# Mutating a nanobody against an FMN reductase-like protein

The target is an NADPH-dependent FMN reductase-like domain-containing protein from saccharomyceta.

Target sequence: MSSIVRNSGNAARKSILILSASQYLSGRPISEVVKADWVKDKARDIADKFDNVGFTVDPTNVPETLECLQKTIQGNAWDGVIFGWCTRGRVEFTVLFEKMVSVVFRQASVQPELKIMFCEGPQDLVQTTRRNFAV

Starting nanobody, numbered sequentially along the chain: QVQLQESGGGLVQPGGSLRLSCAASGSISDSYVMGWYRQAPGKQREPVAISYSDGSTFYAEPVKGRFTISRDNAQNKVYLQMNSLKPEDTAVYYCWLFDGEDGTSSWGQGTQVTVSS

All structures and binding outcomes here are computed predictions rather than measurements.

## G100D

Problem: Binder G100, in CDR3, only grazes target E92 and V95. What happens when it becomes aspartate?

Solution: The design is far inferior by the score to the starting nanobody, which remains the running best. No reliable binding pose emerges. A negative charge near target E92 may be unwelcome, or the loop may need glycine's flexibility.

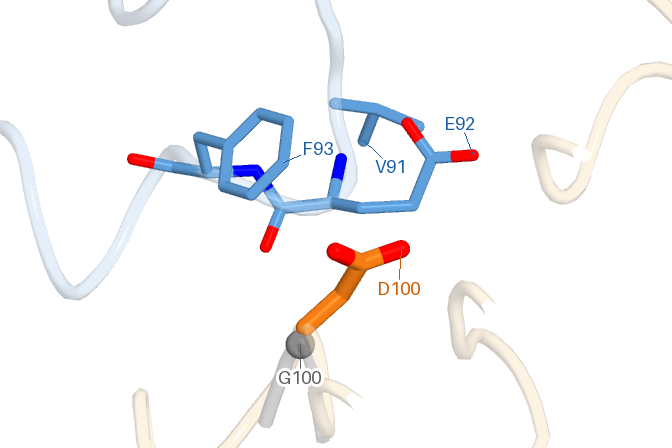
G100D laid onto the earlier pose near target V91, E92 and F93, with the old side chain gray, the new one orange and target residues blue. Here and below, any dashes link polar atoms that lie close in one sampled model; only those that persist from model to model count as bonds in the text.

## F58T/W96F

Problem: Binder F58 in CDR2 rests on target S26, and W96 in CDR3 lies against target P59 and T60. How do smaller side chains fare?

Solution: The score is essentially unchanged, and neither mutation is kept. Binder T58 hydrogen-bonds to the backbone of target L25, while F96 touches only target T60. Binder P47 gains packing on target L25 and S26, but links to target R90 and K99 are lost, so gains and losses may cancel.

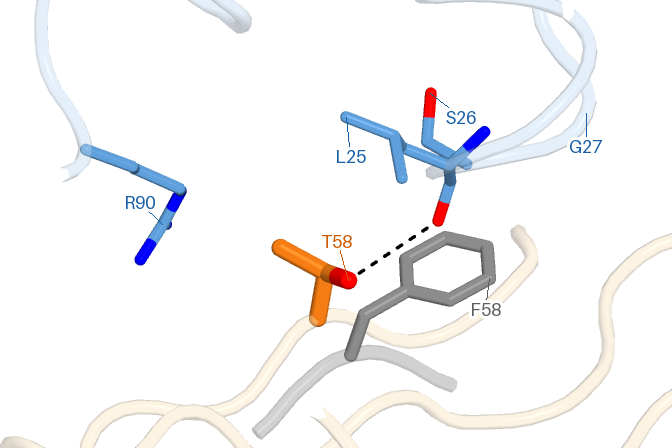
F58T with target L25, S26, G27 and R90.

## Y52E/D102L

Problem: Binder Y52 in CDR2 packs against target R90 and F93, and the backbone of D102 in CDR3 hydrogen-bonds to target K99. What do glutamate and leucine do in their places?

Solution: By the score, this pair is far inferior to the running best. The nanobody cannot be placed with confidence. Trading an aromatic ring for a charge beside target F93 is a plausible cause, although either mutation could be responsible.

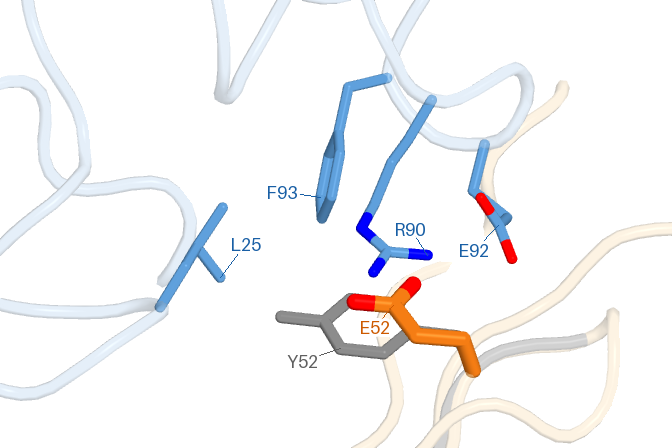
Y52E laid onto the earlier pose, with target L25, R90, E92 and F93.

## Y52I/D54E

Problem: In CDR2, binder Y52 lies on target R90 and F93, and binder D54 forms a salt bridge with that arginine. What if the ring becomes isoleucine and the acid grows by a carbon?

Solution: The result is far inferior by the score and is dropped. Binder I52 contacts target R90, E92 and F93, but E54 finds no lasting partner, and binder S53 loses its hydrogen bonds to target E92. This polar network seems to depend on geometry as well as charge.

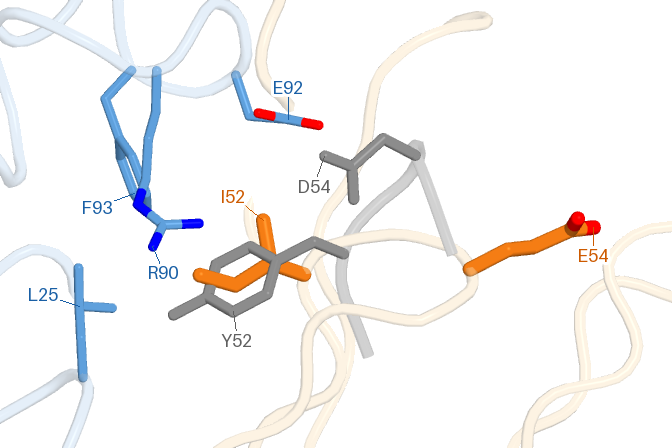
Y52I and D54E with target L25, R90, E92 and F93.

## W96Y

Problem: Binder W96 in CDR3 spans P59 and T60 on a target loop. How does tyrosine compare?

Solution: Tyrosine is far inferior by the score, so tryptophan stays. The new ring reaches only target T60, and binder Y52 leaves target F93. Phenylalanine also gives up target P59 in F58T/W96F at no net cost, so tyrosine's hydroxyl may fit poorly, or F58T may compensate in that design.

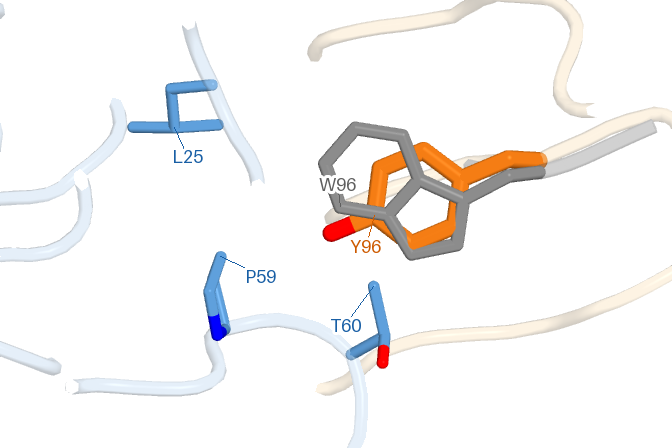
W96Y with target L25, P59 and T60.

## G100T/G103E

Problem: In CDR3, binder G100 brushes target E92 and V95, while G103 skims the target's helical V62, V95 and K99. What happens when both glycines gain side chains?

Solution: This design is inferior by the score and is set aside. Binder T100 meets target E92. Binder E103 packs against target V95 and L96, hydrogen-bonds to the latter's backbone and forms a salt bridge with target K99. However, binder W96 and F98 both leave target P59, and binder D54 comes near the like charge of target E92. These costs may outweigh the new contacts.

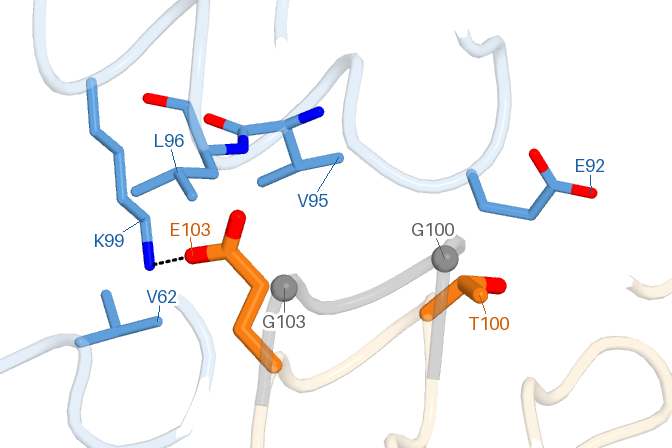
G100T and G103E with target V62, E92, V95, L96 and K99.

## F98G

Problem: Binder F98 in CDR3 sits against target P59, F93 and L96. What does removing its side chain do?

Solution: Glycine is inferior by the score, and F98 is retained. The position loses steady contact, and binder S105 no longer hydrogen-bonds to target P59. Binder V33 and W96 now touch target F93, but apparently cannot replace a ring in this hydrophobic patch.

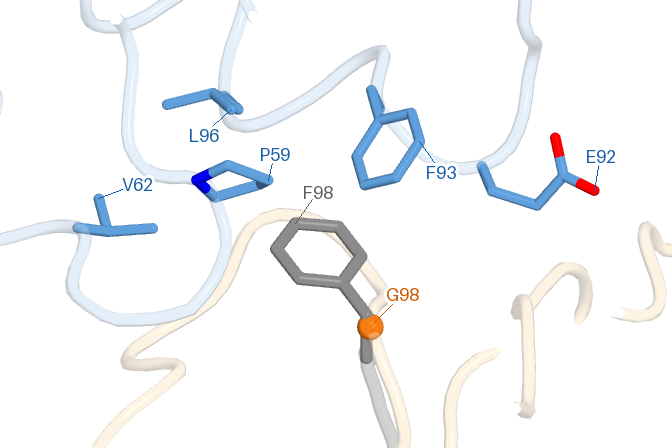
F98G with target P59, V62, E92, F93 and L96.

## F98Y

Problem: What if binder F98, the CDR3 ring against target P59, F93 and L96, gains a hydroxyl instead?

Solution: The design is about level with the running best and does not replace it. Binder Y98 keeps target P59 and F93 but not L96, and binder W96 slips off target P59. Together with F98G, this suggests that the ring is what matters most.

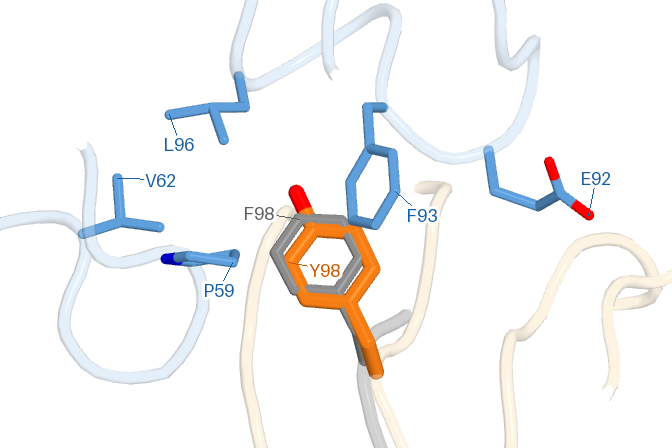
F98Y with target P59, V62, E92, F93 and L96.

## G100N

Problem: Binder G100 in CDR3 has only faint contact with target E92 and V95. How does asparagine, aspartate's neutral relative, fare?

Solution: It is far inferior by the score and is discarded. The prediction yields no dependable pose. Since asparagine is uncharged, repulsion alone is unlikely to explain this position's sensitivity.

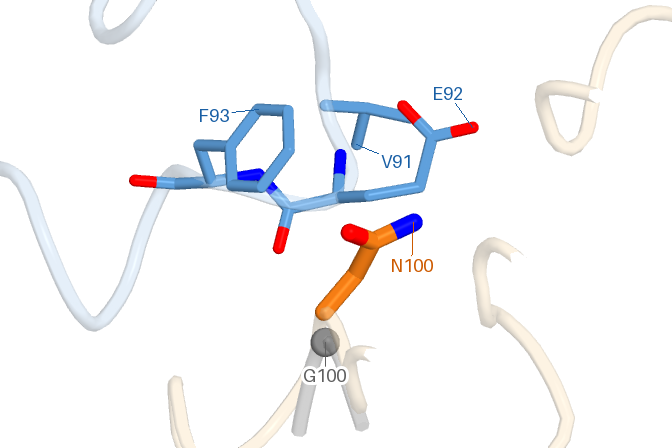
G100N laid onto the earlier pose, with target V91, E92 and F93.

## G100S

Problem: What about the smaller serine at binder G100, where CDR3 passes target E92 and V95?

Solution: By the score, serine is far inferior, and glycine stays. The nanobody adopts a different pose, with S100 against target P63 and hydrogen-bonded to target E67. The original fit may rely on a backbone shape that glycine reaches most easily.

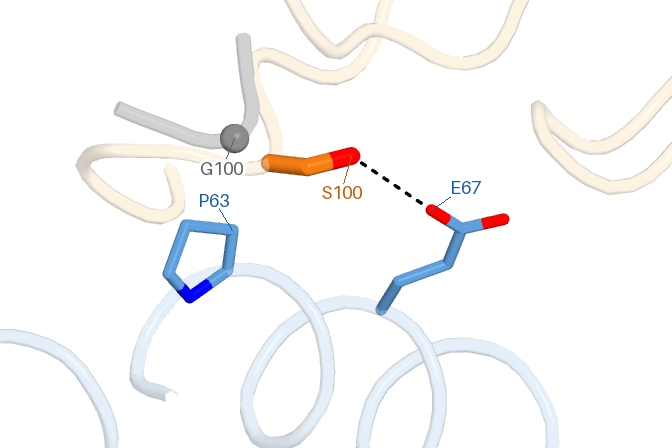
G100S with target P63 and E67, the old binder laid onto the new pose.

## E101V/G103R

Problem: In CDR3, binder E101 just reaches target V95, and G103 lightly touches target V62, V95 and K99. What do valine and arginine bring?

Solution: The pair is inferior by the score, leaving the running best unchanged. Binder V101 still hardly meets the target. Binder R103 packs along target V62, V95, L96 and K99, but its positive charge sits near that lysine, which also loses its hydrogen bond to binder D102. Repulsion may contribute, though this design cannot separate the mutations.

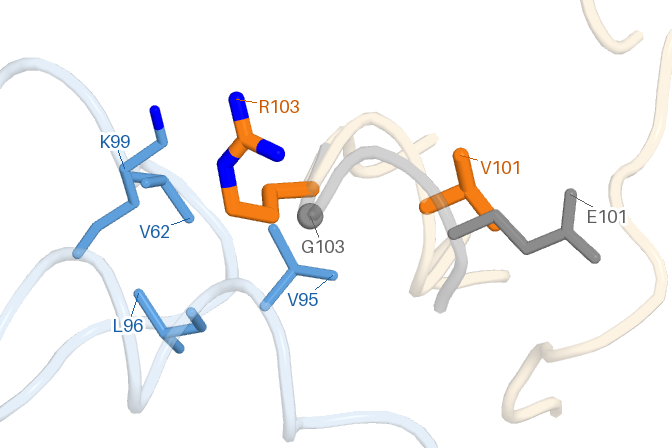
E101V and G103R with target V62, V95, L96 and K99.

## E101W

Problem: Binder E101 in CDR3 makes only glancing contact with target V95. What does a large aromatic side chain do here?

Solution: Tryptophan proves far inferior by the score and is not kept. The pose changes, with binder W101 on target V62 and P63 and its backbone hydrogen-bonded to target K99. The original arrangement may be unable to accommodate the bulk.

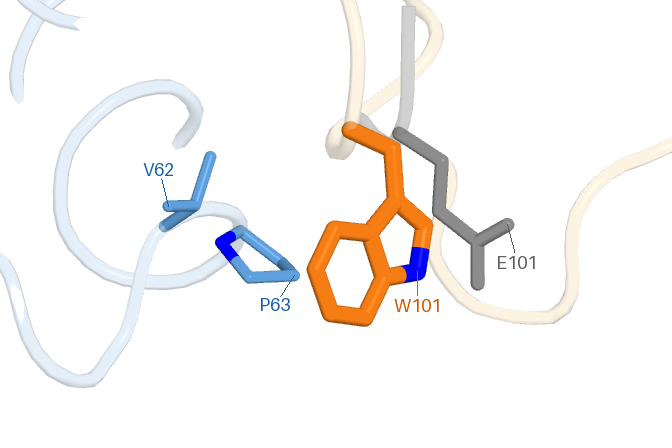
E101W with target V62 and P63, the old binder laid onto the new pose.

## G100S/S105E

Problem: Binder G100 grazes target E92 and V95. Further along CDR3, S105 hydrogen-bonds to the backbone of target P59 and touches target T60. What happens when both change?

Solution: The combination is far inferior by the score and is dropped. No pose is predicted with confidence. G100S is already very costly alone, so this says little about S105E.

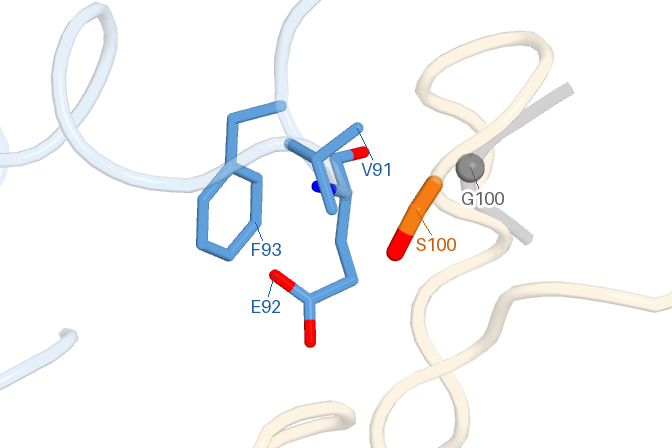
G100S laid onto the earlier pose, with target V91, E92 and F93.

## S31A/Y52H

Problem: Binder S31 in CDR1 skims target V91 and E92, while Y52 in CDR2 rests against target R90 and F93. How do alanine and histidine compare?

Solution: The score hardly moves, and neither mutation is carried forward. Binder A31 only brushes target E92. Binder H52 leaves target F93 but stays against R90 and hydrogen-bonds to it. Meanwhile, binder V33 picks up target F93 and binder W96 reaches target L25, which may make up for the smaller ring.

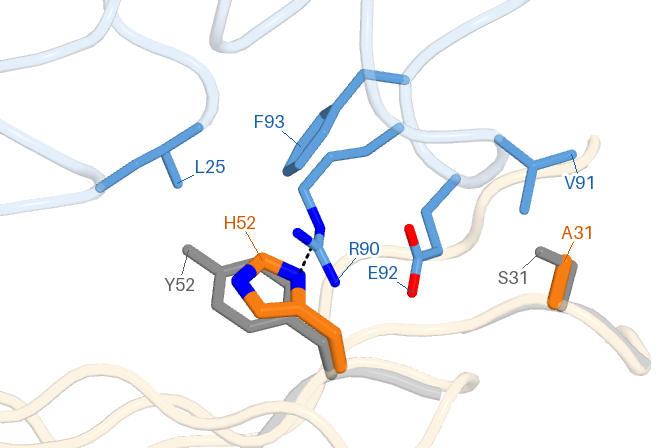
S31A and Y52H with target L25, R90, V91, E92 and F93.

## D102P

Problem: Binder D102 in CDR3 uses its backbone to hydrogen-bond to target K99. How does proline behave here?

Solution: The running best stands, as proline is far inferior by the score. There is no trustworthy pose to inspect. Proline restricts the backbone and removes its amide hydrogen, either of which could distort the loop.

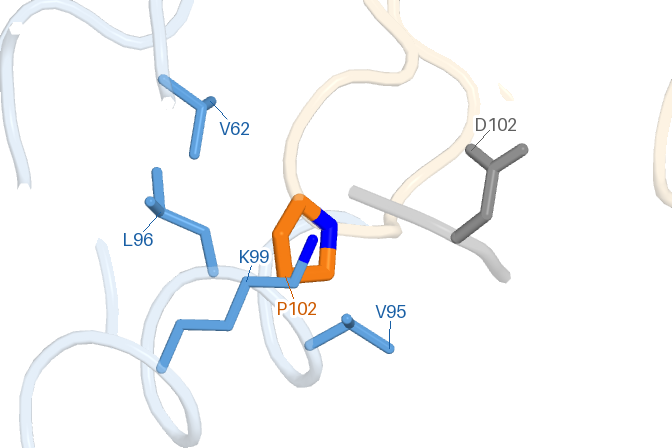
D102P laid onto the earlier pose, with target V62, V95, L96 and K99.

## G103A

Problem: Binder G103 in CDR3 makes only light contact with target V62, V95 and K99. What does adding a methyl group do?

Solution: Alanine is superior by the score, and this design becomes the running best. Binder A103 settles against target V95, L96 and K99, although the backbone of binder D102 loses its hydrogen bond to that lysine. The methyl probably fills a small hydrophobic gap along the helix. Glutamate and arginine reach this surface too, but each brings a charge and comes with a second mutation.

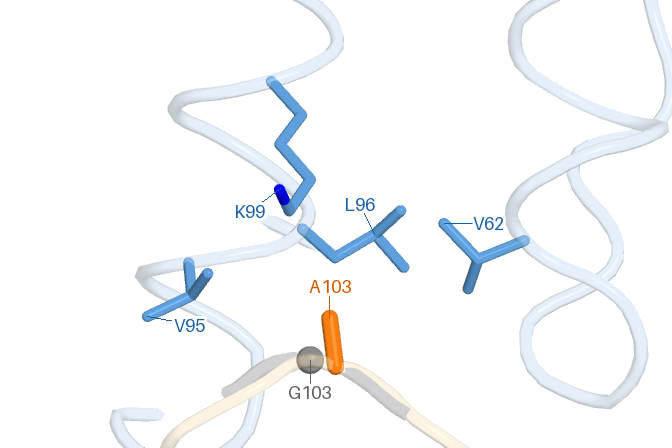
G103A with target V62, V95, L96 and K99.

## S105E

Problem: Binder S105 in CDR3 hydrogen-bonds to the backbone of target P59 and lies against target T60. With G103A in place, what does glutamate do here?

Solution: The design is far inferior by the score to the running best, so serine stays. Its placement on the target is uncertain. A long, charged side chain likely cannot reproduce the close approach of serine's hydroxyl to the target backbone.

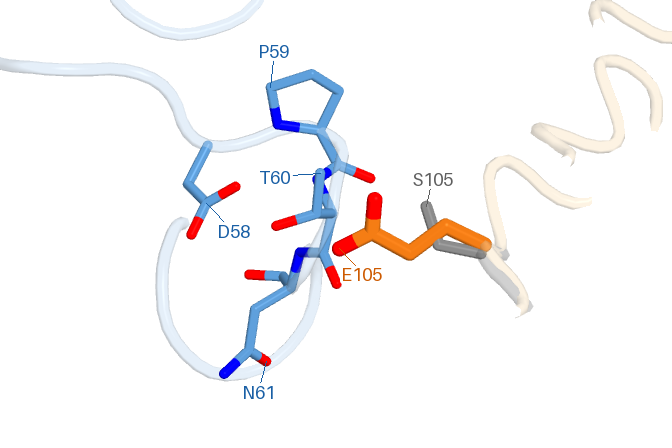
S105E laid onto the earlier pose, with target D58, P59, T60 and N61.

## Y52F/F58Y

Problem: In the running best, binder Y52 contacts target R90, E92 and F93, and binder F58 rests on target L25 and S26. What happens when one CDR2 ring loses a hydroxyl and the other gains one?

Solution: By the score, the pair is superior and takes over as the running best. Binder F52 keeps the same partners, while Y58 lies against target L25 and C86. Binder V33, Y37 and P47 gain packing on target F93, T60 and L25 respectively, and binder S53 loses its packing on target E92 but keeps the hydrogen bonds. A snugger fit across the interface may explain the gain, though neither mutation can be credited alone.

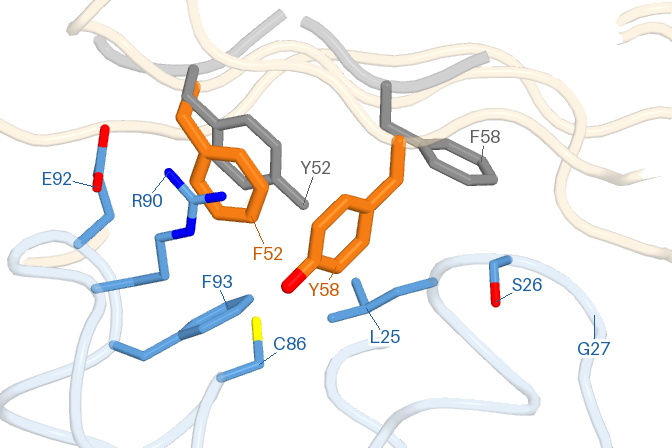
Y52F and F58Y with target L25, S26, G27, C86, R90, E92 and F93.

## The final design: Y52F/F58Y/G103A

The overall best design carries Y52F/F58Y/G103A. It is far superior by the score to the starting nanobody, and its interface is predicted with confidence.

Final sequence: QVQLQESGGGLVQPGGSLRLSCAASGSISDSYVMGWYRQAPGKQREPVAISFSDGSTYYAEPVKGRFTISRDNAQNKVYLQMNSLKPEDTAVYYCWLFDGEDATSSWGQGTQVTVSS

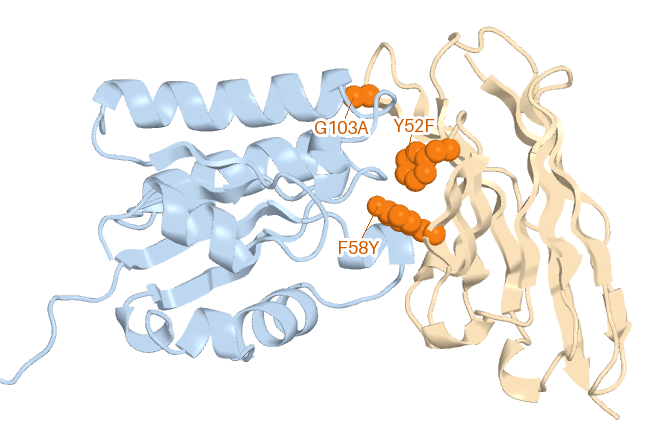
The whole final complex, with the target pale blue, the binder pale orange and the side chains changed by Y52F/F58Y/G103A as orange spheres.

## What this target wants from a binder

The predictions favor aromatic rings at the heart of the interface. Binder W96 covers target P59 and T60, while binder F98, where tyrosine does about as well, meets target P59, F93 and L96. In CDR2, the preferred pairing is phenylalanine at 52, against target R90, E92 and F93, with tyrosine at 58, against target L25 and C86. The binder's framework contributes too, with Y37 and P47 at target Y24 and W107 on target T60.

The favored polar contacts come from short side chains. Binder S53 hydrogen-bonds to target E92, binder D54 and S56 hold target R90, and binder S105 reaches the backbone of target P59. Designs with glutamate at 54 or 105 are predicted to be far inferior, though only S105E is tested alone.

In the middle of CDR3, the predictions favor glycine at binder position 100 and a small hydrophobic alanine at 103, which faces target V62, V95 and L96 in the final model. They argue against every replacement tried at 100, as well as tryptophan at 101, proline at 102, tyrosine at 96 and removal of the ring at 98. A residue that scarcely meets this target is not necessarily free to change, and the predicted gains come from methyl- and hydroxyl-sized mutations that preserve the pose.